# An antibody against a DUF6522 family protein from Lichenihabitans

The target is a DUF6522 family protein from Lichenihabitans, and its sequence may be one domain of the whole: MKVERGPDGDYLIDPAMLAAKFGLPLERFRQKNRIGQVTSLVEAGEGDDAGTHRLTVRCGRQVWRAVIDDQHVILQDEMIG

Starting antibody, heavy and light variable domains, each numbered sequentially along its own chain: VH: QVQLVQSGAEVKKPGSSVKVSCKASGGTVSNQLVSWVRQAPGQGLEWMGWILPGLGKDNYAQKFQGRVIITADESSNTAYMELNSLKSEDTAVYYCAKEQHPESEFFRIKSSTILTIWGQGTMVTVSS VL: DIVLTQTPLSLPVSLGDQASISCRSSQSLLHSDGNGYLHWYLQKPGQSPKLLIYKASNRASGVPDRFSGSGSGTDFTLKISRVEAEDLGVYFCSQGLRPKSITFGAGTKLELK

Every structure and every binding effect described on this page was computed, not measured.

## Heavy CDR-H3 and light CDR-L1

Round 1 put tyrosine in place of heavy Phe107 and proline in place of heavy Ile109. Phe107 paired backbone to backbone with the target's Ile13 and sat against its Ile13, Leu18, Phe29, Asn33, Val38, Ser40 and Val57. Ile109 made the same kind of backbone pairing with the target's Tyr11 and lay against Ile13, Ser40, Leu41, Val42 and Leu55. Modelled in complex with the target, the double variant was seemingly a far weaker binder, so the starting design stayed as the template. Tyr107 kept its backbone pairing and added a hydrogen bond to Ser40, but Pro109 lost the pairing with Tyr11. That loss is a likely reason, though the two changes were not separated.

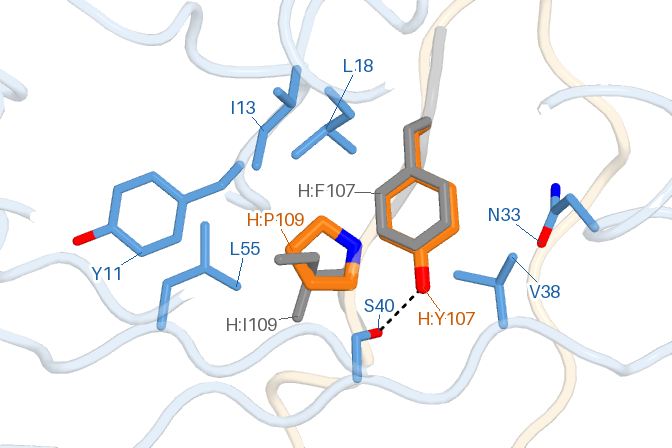
Tyrosine in place of heavy Phe107 and proline in place of heavy Ile109, with old side chains gray, new ones orange and target residues blue, including Tyr11, Ile13 and Ser40. Each close-up shows one of several predicted models, with close polar atoms joined by dashes; only those that persist from model to model count as bonds in the text.

Round 2 put alanine in place of light Gly34, which had no steady contact with the target. With this one change introduced, the complex was predicted to be tighter, and the variant became the template. Ala34 made only slight contact with the target's Arg5, Asp8 and Gly9. Next to it, light His31 gained a backbone hydrogen bond to Arg5 and a side-chain bond to His53. The added methyl group may have filled a little space here, but the direct contacts are too faint to say more.

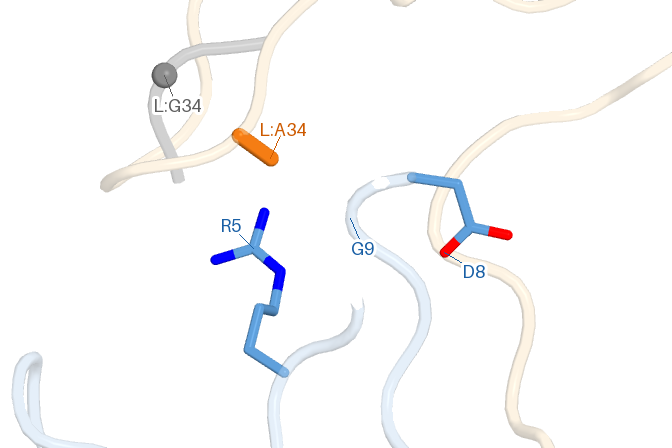
Alanine in place of light Gly34, near the target's Arg5, Asp8 and Gly9.

Round 3 made four changes in heavy CDR-H3: arginine in place of Phe106, asparagine in place of Arg108, tyrosine in place of Ile109 and histidine in place of Lys110. Phe106 lay on the target's Leu12, Arg108 formed salt bridges with Asp8 and Asp10, Ile109 held the contacts described above, and Lys110 only brushed Asp10 and Val42. Predicted engagement of the target waned sharply, and the template was kept. Arg106 found a salt bridge with Glu4, and His110 a hydrogen bond to Asp10, while Tyr109 kept its backbone pairing. Asn108 touched its surroundings only lightly. It carries no charge, so the lost salt bridges probably contributed, but the four changes cannot be told apart.

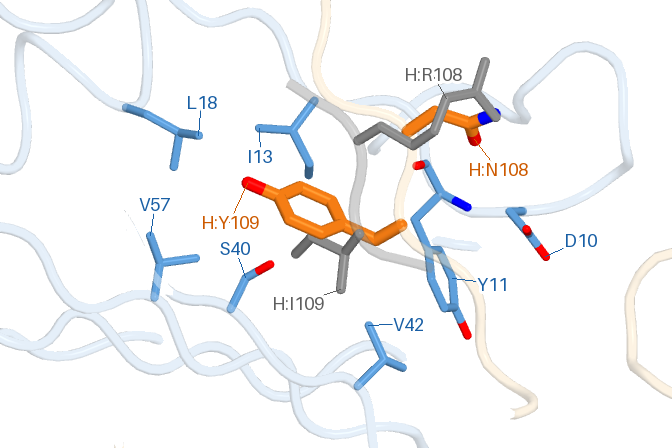
Tyrosine in place of heavy Ile109 and asparagine in place of heavy Arg108, beside target residues including Asp10, Tyr11 and Val42.

Round 4 put threonine in place of heavy Ser30, tryptophan in place of Phe106, threonine in place of Ile109 and asparagine in place of Ser111. Ser30 grazed the target's Gly36 and Thr39, and Phe106 and Ile109 sat as before. Ser111 made hydrogen bonds to the backbone of Gly9 and to Asp10. The variant's predicted grip on the target was much looser than before, and the template did not change. Trp106 spread over Leu12, Ile13 and Asp14. Asn111 left Gly9 and Asp10 and bonded instead to the backbone of Ser40 and Val42. Thr109 kept its backbone pairing but lost contact with Ile13, Leu41 and Leu55. Its smaller, more polar side chain may be part of the reason, with no change isolated.

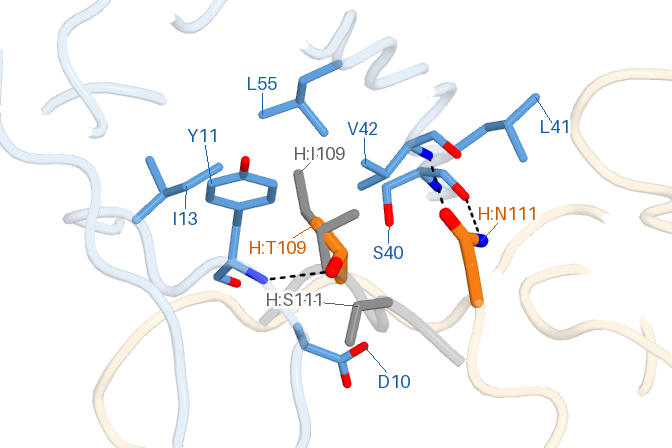
Threonine in place of heavy Ile109 and asparagine in place of heavy Ser111, near the target's Asp10, Tyr11, Leu41 and Val42.

Round 5 put glycine in place of heavy Ser104 and glutamate in place of light Ser32. Ser104 had no steady contact with the target, while Ser32 made a hydrogen bond to Arg5. In its modelled complex, this variant was seemingly a stronger binder, and it became the new template. Gly104 still touched nothing steadily. Glu32 formed a salt bridge with Arg5 and a hydrogen bond to the target's His72. The attraction between opposite charges at Arg5 is the likely reason, although the glycine came along with it.

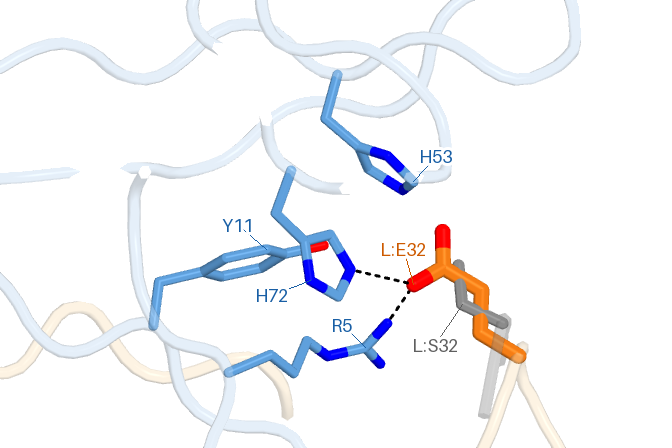
Glutamate in place of light Ser32, with the target's Arg5, Tyr11, His53 and His72.

## Heavy CDR-H1, CDR-H2 and CDR-H3

Round 6 put isoleucine in place of heavy Asn31, serine in place of Leu55, methionine in place of Phe107 and glutamate in place of Arg108. Asn31 rested on the target's Gly36 and Thr39, and Leu55 covered Thr39, Ser40, Thr56 and Arg58. Phe107 filled its usual place, and Arg108 held Asp8 and Asp10. With all four introduced, the complex was predicted to be far weaker, and the template stayed. Ile31 and Ser55 had no steady contact left, and Met107 no longer reached Phe29, Asn33 or Ser40. Glu108 lay close to Asp10, where two negative charges should repel. That is one plausible reason among several in a mixed set.

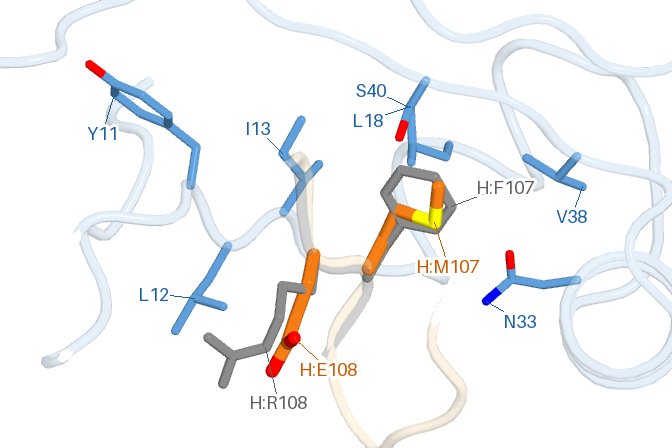
Methionine in place of heavy Phe107 and glutamate in place of heavy Arg108, around target residues including Leu12, Ile13 and Val38.

Round 7 made a single change, leucine in place of heavy Ser111, the residue bonded to the target's Gly9 and Asp10. Predicted engagement of the target waned, and the template was retained. Leu111 lost every one of those hydrogen bonds and rested on Val42 instead. Its side chain is greasy and cannot form hydrogen bonds, which probably explains the result.

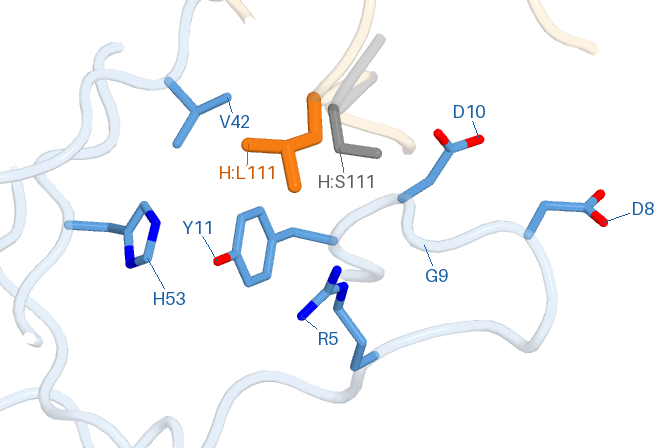
Leucine in place of heavy Ser111, with target residues including Gly9, Asp10 and Val42.

Round 8 put alanine in place of heavy Gly54 and arginine in place of heavy His101. Gly54 made a backbone hydrogen bond to the target's Arg58. His101 bonded through its side chain to the backbone of Asn33 and lay against that residue. The variant's predicted grip was looser than before, and the template held. Ala54 kept the bond to Arg58 and also met Thr39. Arg101 swung away from Asn33 and settled on Ile35 and Gly36. The lost bond to Asn33 is the likelier reason, but the two changes were never tried apart.

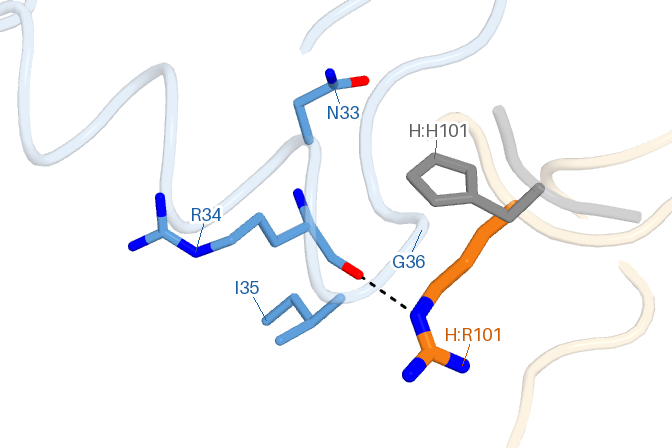
Arginine in place of heavy His101, with the target's Asn33, Arg34, Ile35 and Gly36.

Round 9 put isoleucine in place of heavy Phe106, tyrosine in place of Phe107, threonine in place of Ser111 and asparagine in place of Ser112. Phe106 now lay on the target's Leu12 and Asp14, Phe107 and Ser111 sat as before, and Ser112 only skimmed Asp10. Modelled in complex with the target, the variant was seemingly about the same as a binder, and it was not carried forward. Ile106 kept Leu12, and Tyr107 kept all its neighbors and gained a hydrogen bond to Ser40. Thr111 held the bonds to Gly9 and Asp10. Threonine has a hydroxyl group as serine does, which may be why this part of the contact survived.

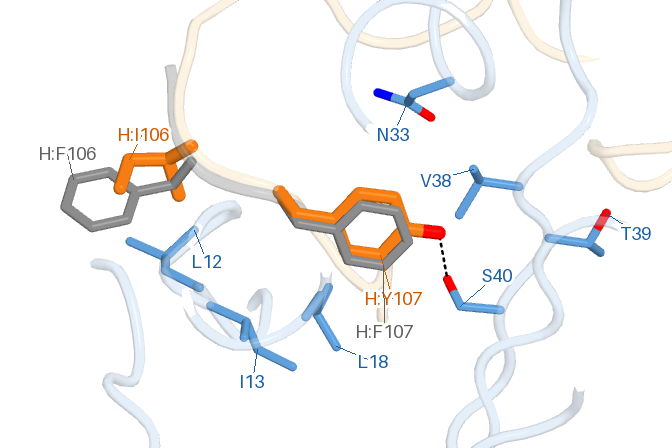
Tyrosine in place of heavy Phe107 and isoleucine in place of heavy Phe106, near target residues including Leu12, Ile13 and Ser40.

Round 10 put tyrosine in place of both heavy Leu55 and heavy Phe107. Leu55 covered the target's Thr39, Ser40, Thr56 and Arg58, and Phe107 sat among Ile13, Leu18 and their neighbors. With the pair introduced, the complex was predicted to be far weaker, and the template was unchanged. Tyr55 exchanged Ser40 for Leu41, while Tyr107 lost its contact with Ile13 but bonded to Ser40. Because Tyr107 had been part of a level result in round 9, the bulkier, more polar Tyr55 is the stronger suspect. The contacts alone do not account for so large a drop.

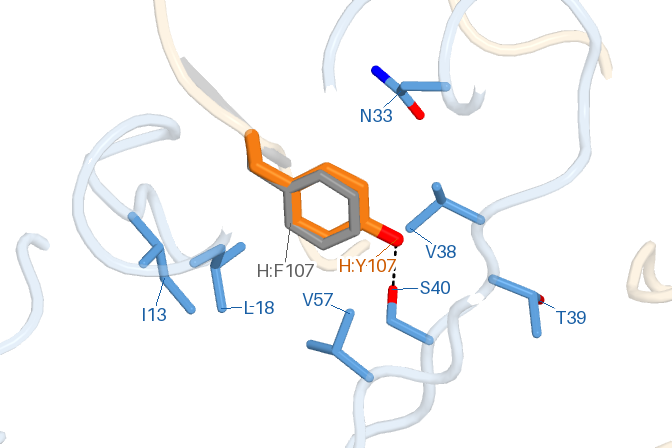
Tyrosine in place of heavy Phe107, surrounded by target residues including Ile13, Leu18, Asn33 and Ser40.

Round 11 put lysine in place of heavy Leu52 and proline in place of heavy Leu55. Leu52 lay on the target's Thr39 and Leu41, beside the patch covered by Leu55. Predicted engagement of the target waned sharply, and the template remained. The antibody shifted on the target. Lys52 gained a salt bridge with Glu43, but Pro55 ended up against Val63 and Ile80, and heavy Asn31 lost Gly36 and Thr39. Replacing two greasy side chains probably cost the loop its hold, with the blame unshared between them.

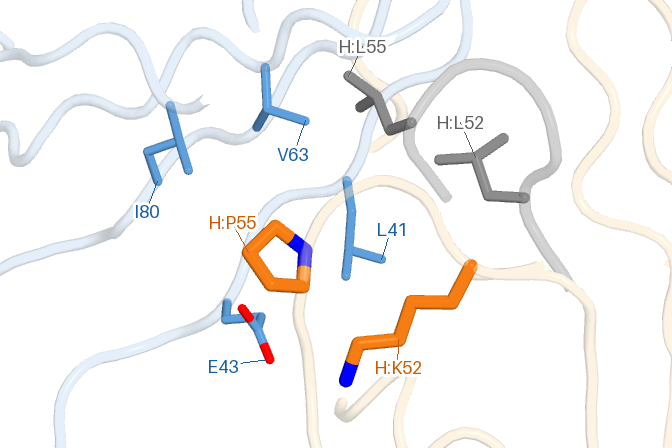
Proline in place of heavy Leu55 and lysine in place of heavy Leu52, the old antibody laid onto the new pose, with the target's Leu41, Glu43, Val63 and Ile80.

## Heavy CDR-H3, light CDR-L3 and both first loops

Round 12 put leucine in place of heavy Phe107 and leucine in place of light Pro99, which touched the target's Glu43. The variant's predicted grip was looser than before, and the template stayed. Leu107 kept the backbone pairing with Ile13 but lost Phe29, Asn33 and Ser40, while light Leu99 added Leu41 to its contacts. The smaller side chain at 107, lacking an aromatic ring, is a likely reason, though light Leu99 was not tested alone.

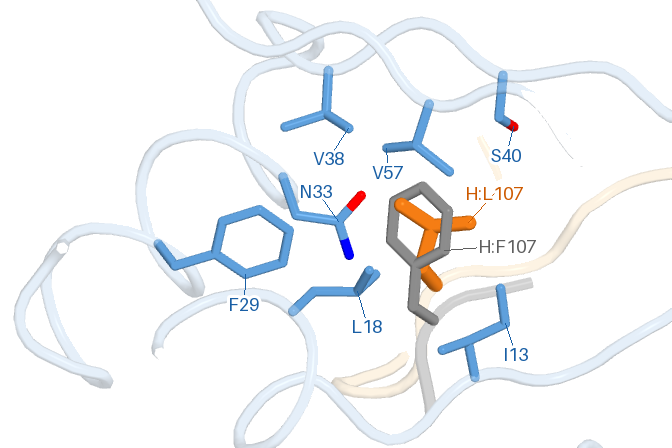
Leucine in place of heavy Phe107, with target residues including Ile13, Phe29, Asn33 and Ser40.

Round 13 made one change, tyrosine in place of heavy Phe106, which lay on the target's Leu12 and Asp14. In the modelled complex, the variant was seemingly about the same as a binder, so the template was kept. Tyr106 met the same two residues. It is also aromatic and close in size, which probably explains the small effect.

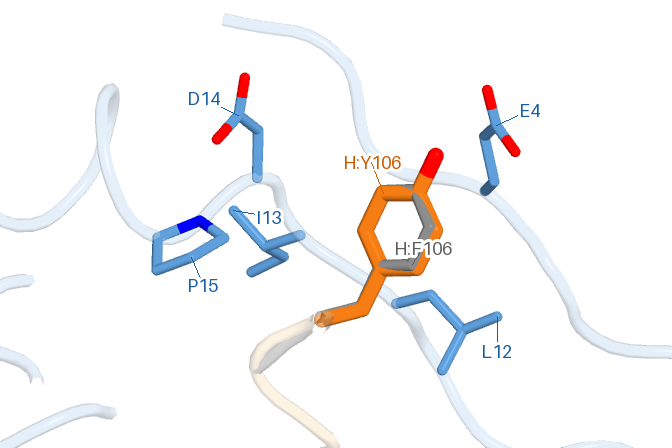
Tyrosine in place of heavy Phe106, near target residues including Leu12, Ile13 and Asp14.

Round 14 also made one change, serine in place of heavy Asn31, the residue resting on the target's Gly36 and Thr39. With serine introduced, the complex was predicted to be about as tight as before, and the template was not replaced. Ser31 kept both contacts. Another small polar side chain seems to serve equally well here.

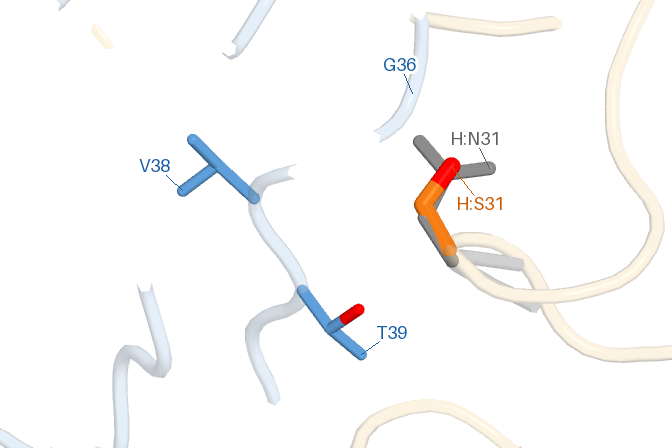
Serine in place of heavy Asn31, with the target's Gly36, Val38 and Thr39.

Round 15 put tyrosine in place of heavy Gln32, which had no steady contact with the target. Predicted engagement of the target waned sharply, and the template stayed. Tyr32 made no steady contact either. Elsewhere, heavy Glu105 gained a backbone bond to Arg30 and heavy Phe106 lost Asp14. These contacts do not explain the size of the drop.

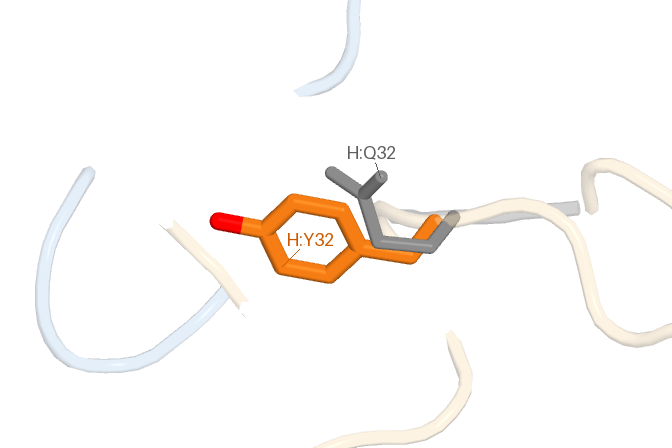
Tyrosine in place of heavy Gln32, with no target residue close enough to be drawn.

Round 16 put serine in place of heavy Asn31, proline in place of heavy Glu105, serine in place of heavy Lys110 and tyrosine in place of light His31. Heavy Glu105 and Lys110 made only glancing contact with the target. Light His31 bonded to Arg5 through both backbone and side chain and lay against His53. The variant's predicted grip was tighter than before, and it became the template. Pro105 made a backbone bond to Arg30, Ser110 still only grazed its neighbors, and light Tyr31 kept its backbone bond to Arg5 while bonding to His53. Since Ser31 alone had been level, the gain probably came from the other three changes, singly or together.

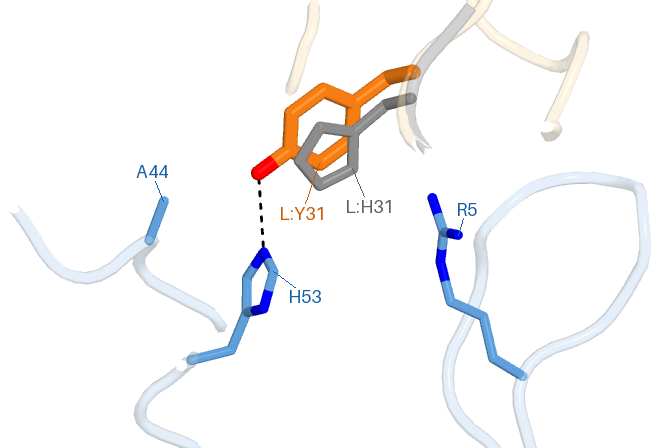
Tyrosine in place of light His31, with the target's Arg5, Ala44 and His53.

## The best design

The round 16 variant was the best overall, and it was predicted to bind far better than the starting antibody. It carries Ser31, Gly104, Pro105 and Ser110 in the heavy chain and Tyr31, Glu32 and Ala34 in the light chain: VH: QVQLVQSGAEVKKPGSSVKVSCKASGGTVSSQLVSWVRQAPGQGLEWMGWILPGLGKDNYAQKFQGRVIITADESSNTAYMELNSLKSEDTAVYYCAKEQHPEGPFFRISSSTILTIWGQGTMVTVSS VL: DIVLTQTPLSLPVSLGDQASISCRSSQSLLYEDANGYLHWYLQKPGQSPKLLIYKASNRASGVPDRFSGSGSGTDFTLKISRVEAEDLGVYFCSQGLRPKSITFGAGTKLELK

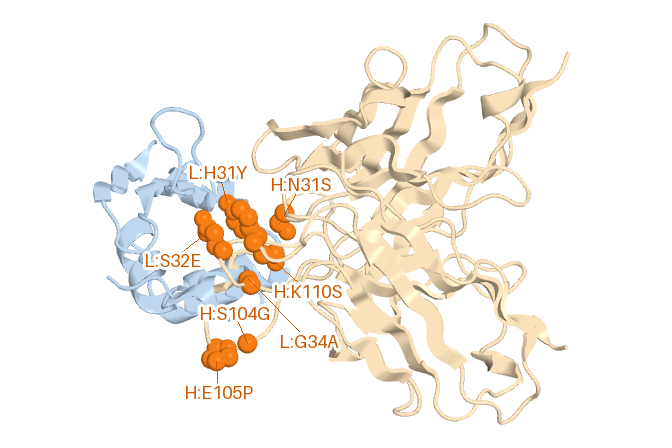
The whole final complex, with the target pale blue, the antibody pale orange and the side chains that differ from the start shown as orange spheres.

## What this target wants from a binder

The predictions favor a heavy CDR-H3 that pairs its backbone with the target's Tyr11 and Ile13. Position 107 wants a large aromatic side chain. Phenylalanine is the safest choice, tyrosine held level in one combination, and leucine and methionine appeared only in losing ones. Isoleucine at 109 looks worth keeping, since proline, tyrosine and threonine all came with large losses, though never alone. Position 106 accepts phenylalanine or tyrosine, and isoleucine was tolerated in a mixed set.

Toward the target's Asp8 and Asp10, the predictions favor a positive charge at heavy 108 and a small side chain with a hydroxyl group at 111. Leucine at 111 is the clearest thing to avoid there.

In heavy CDR-H2, leucines at 52 and 55 suit the surface around Thr39 and Leu41. Every replacement tried fell in a much weaker combination. In CDR-H1, position 31 accepts asparagine or serine, and Gln32 is best left alone, for reasons the contacts do not show.

On the light chain, a negative charge at position 32 suits Arg5, alanine at 34 is favored over glycine, and tyrosine at 31 is promising beside His53, though it was tested only in company.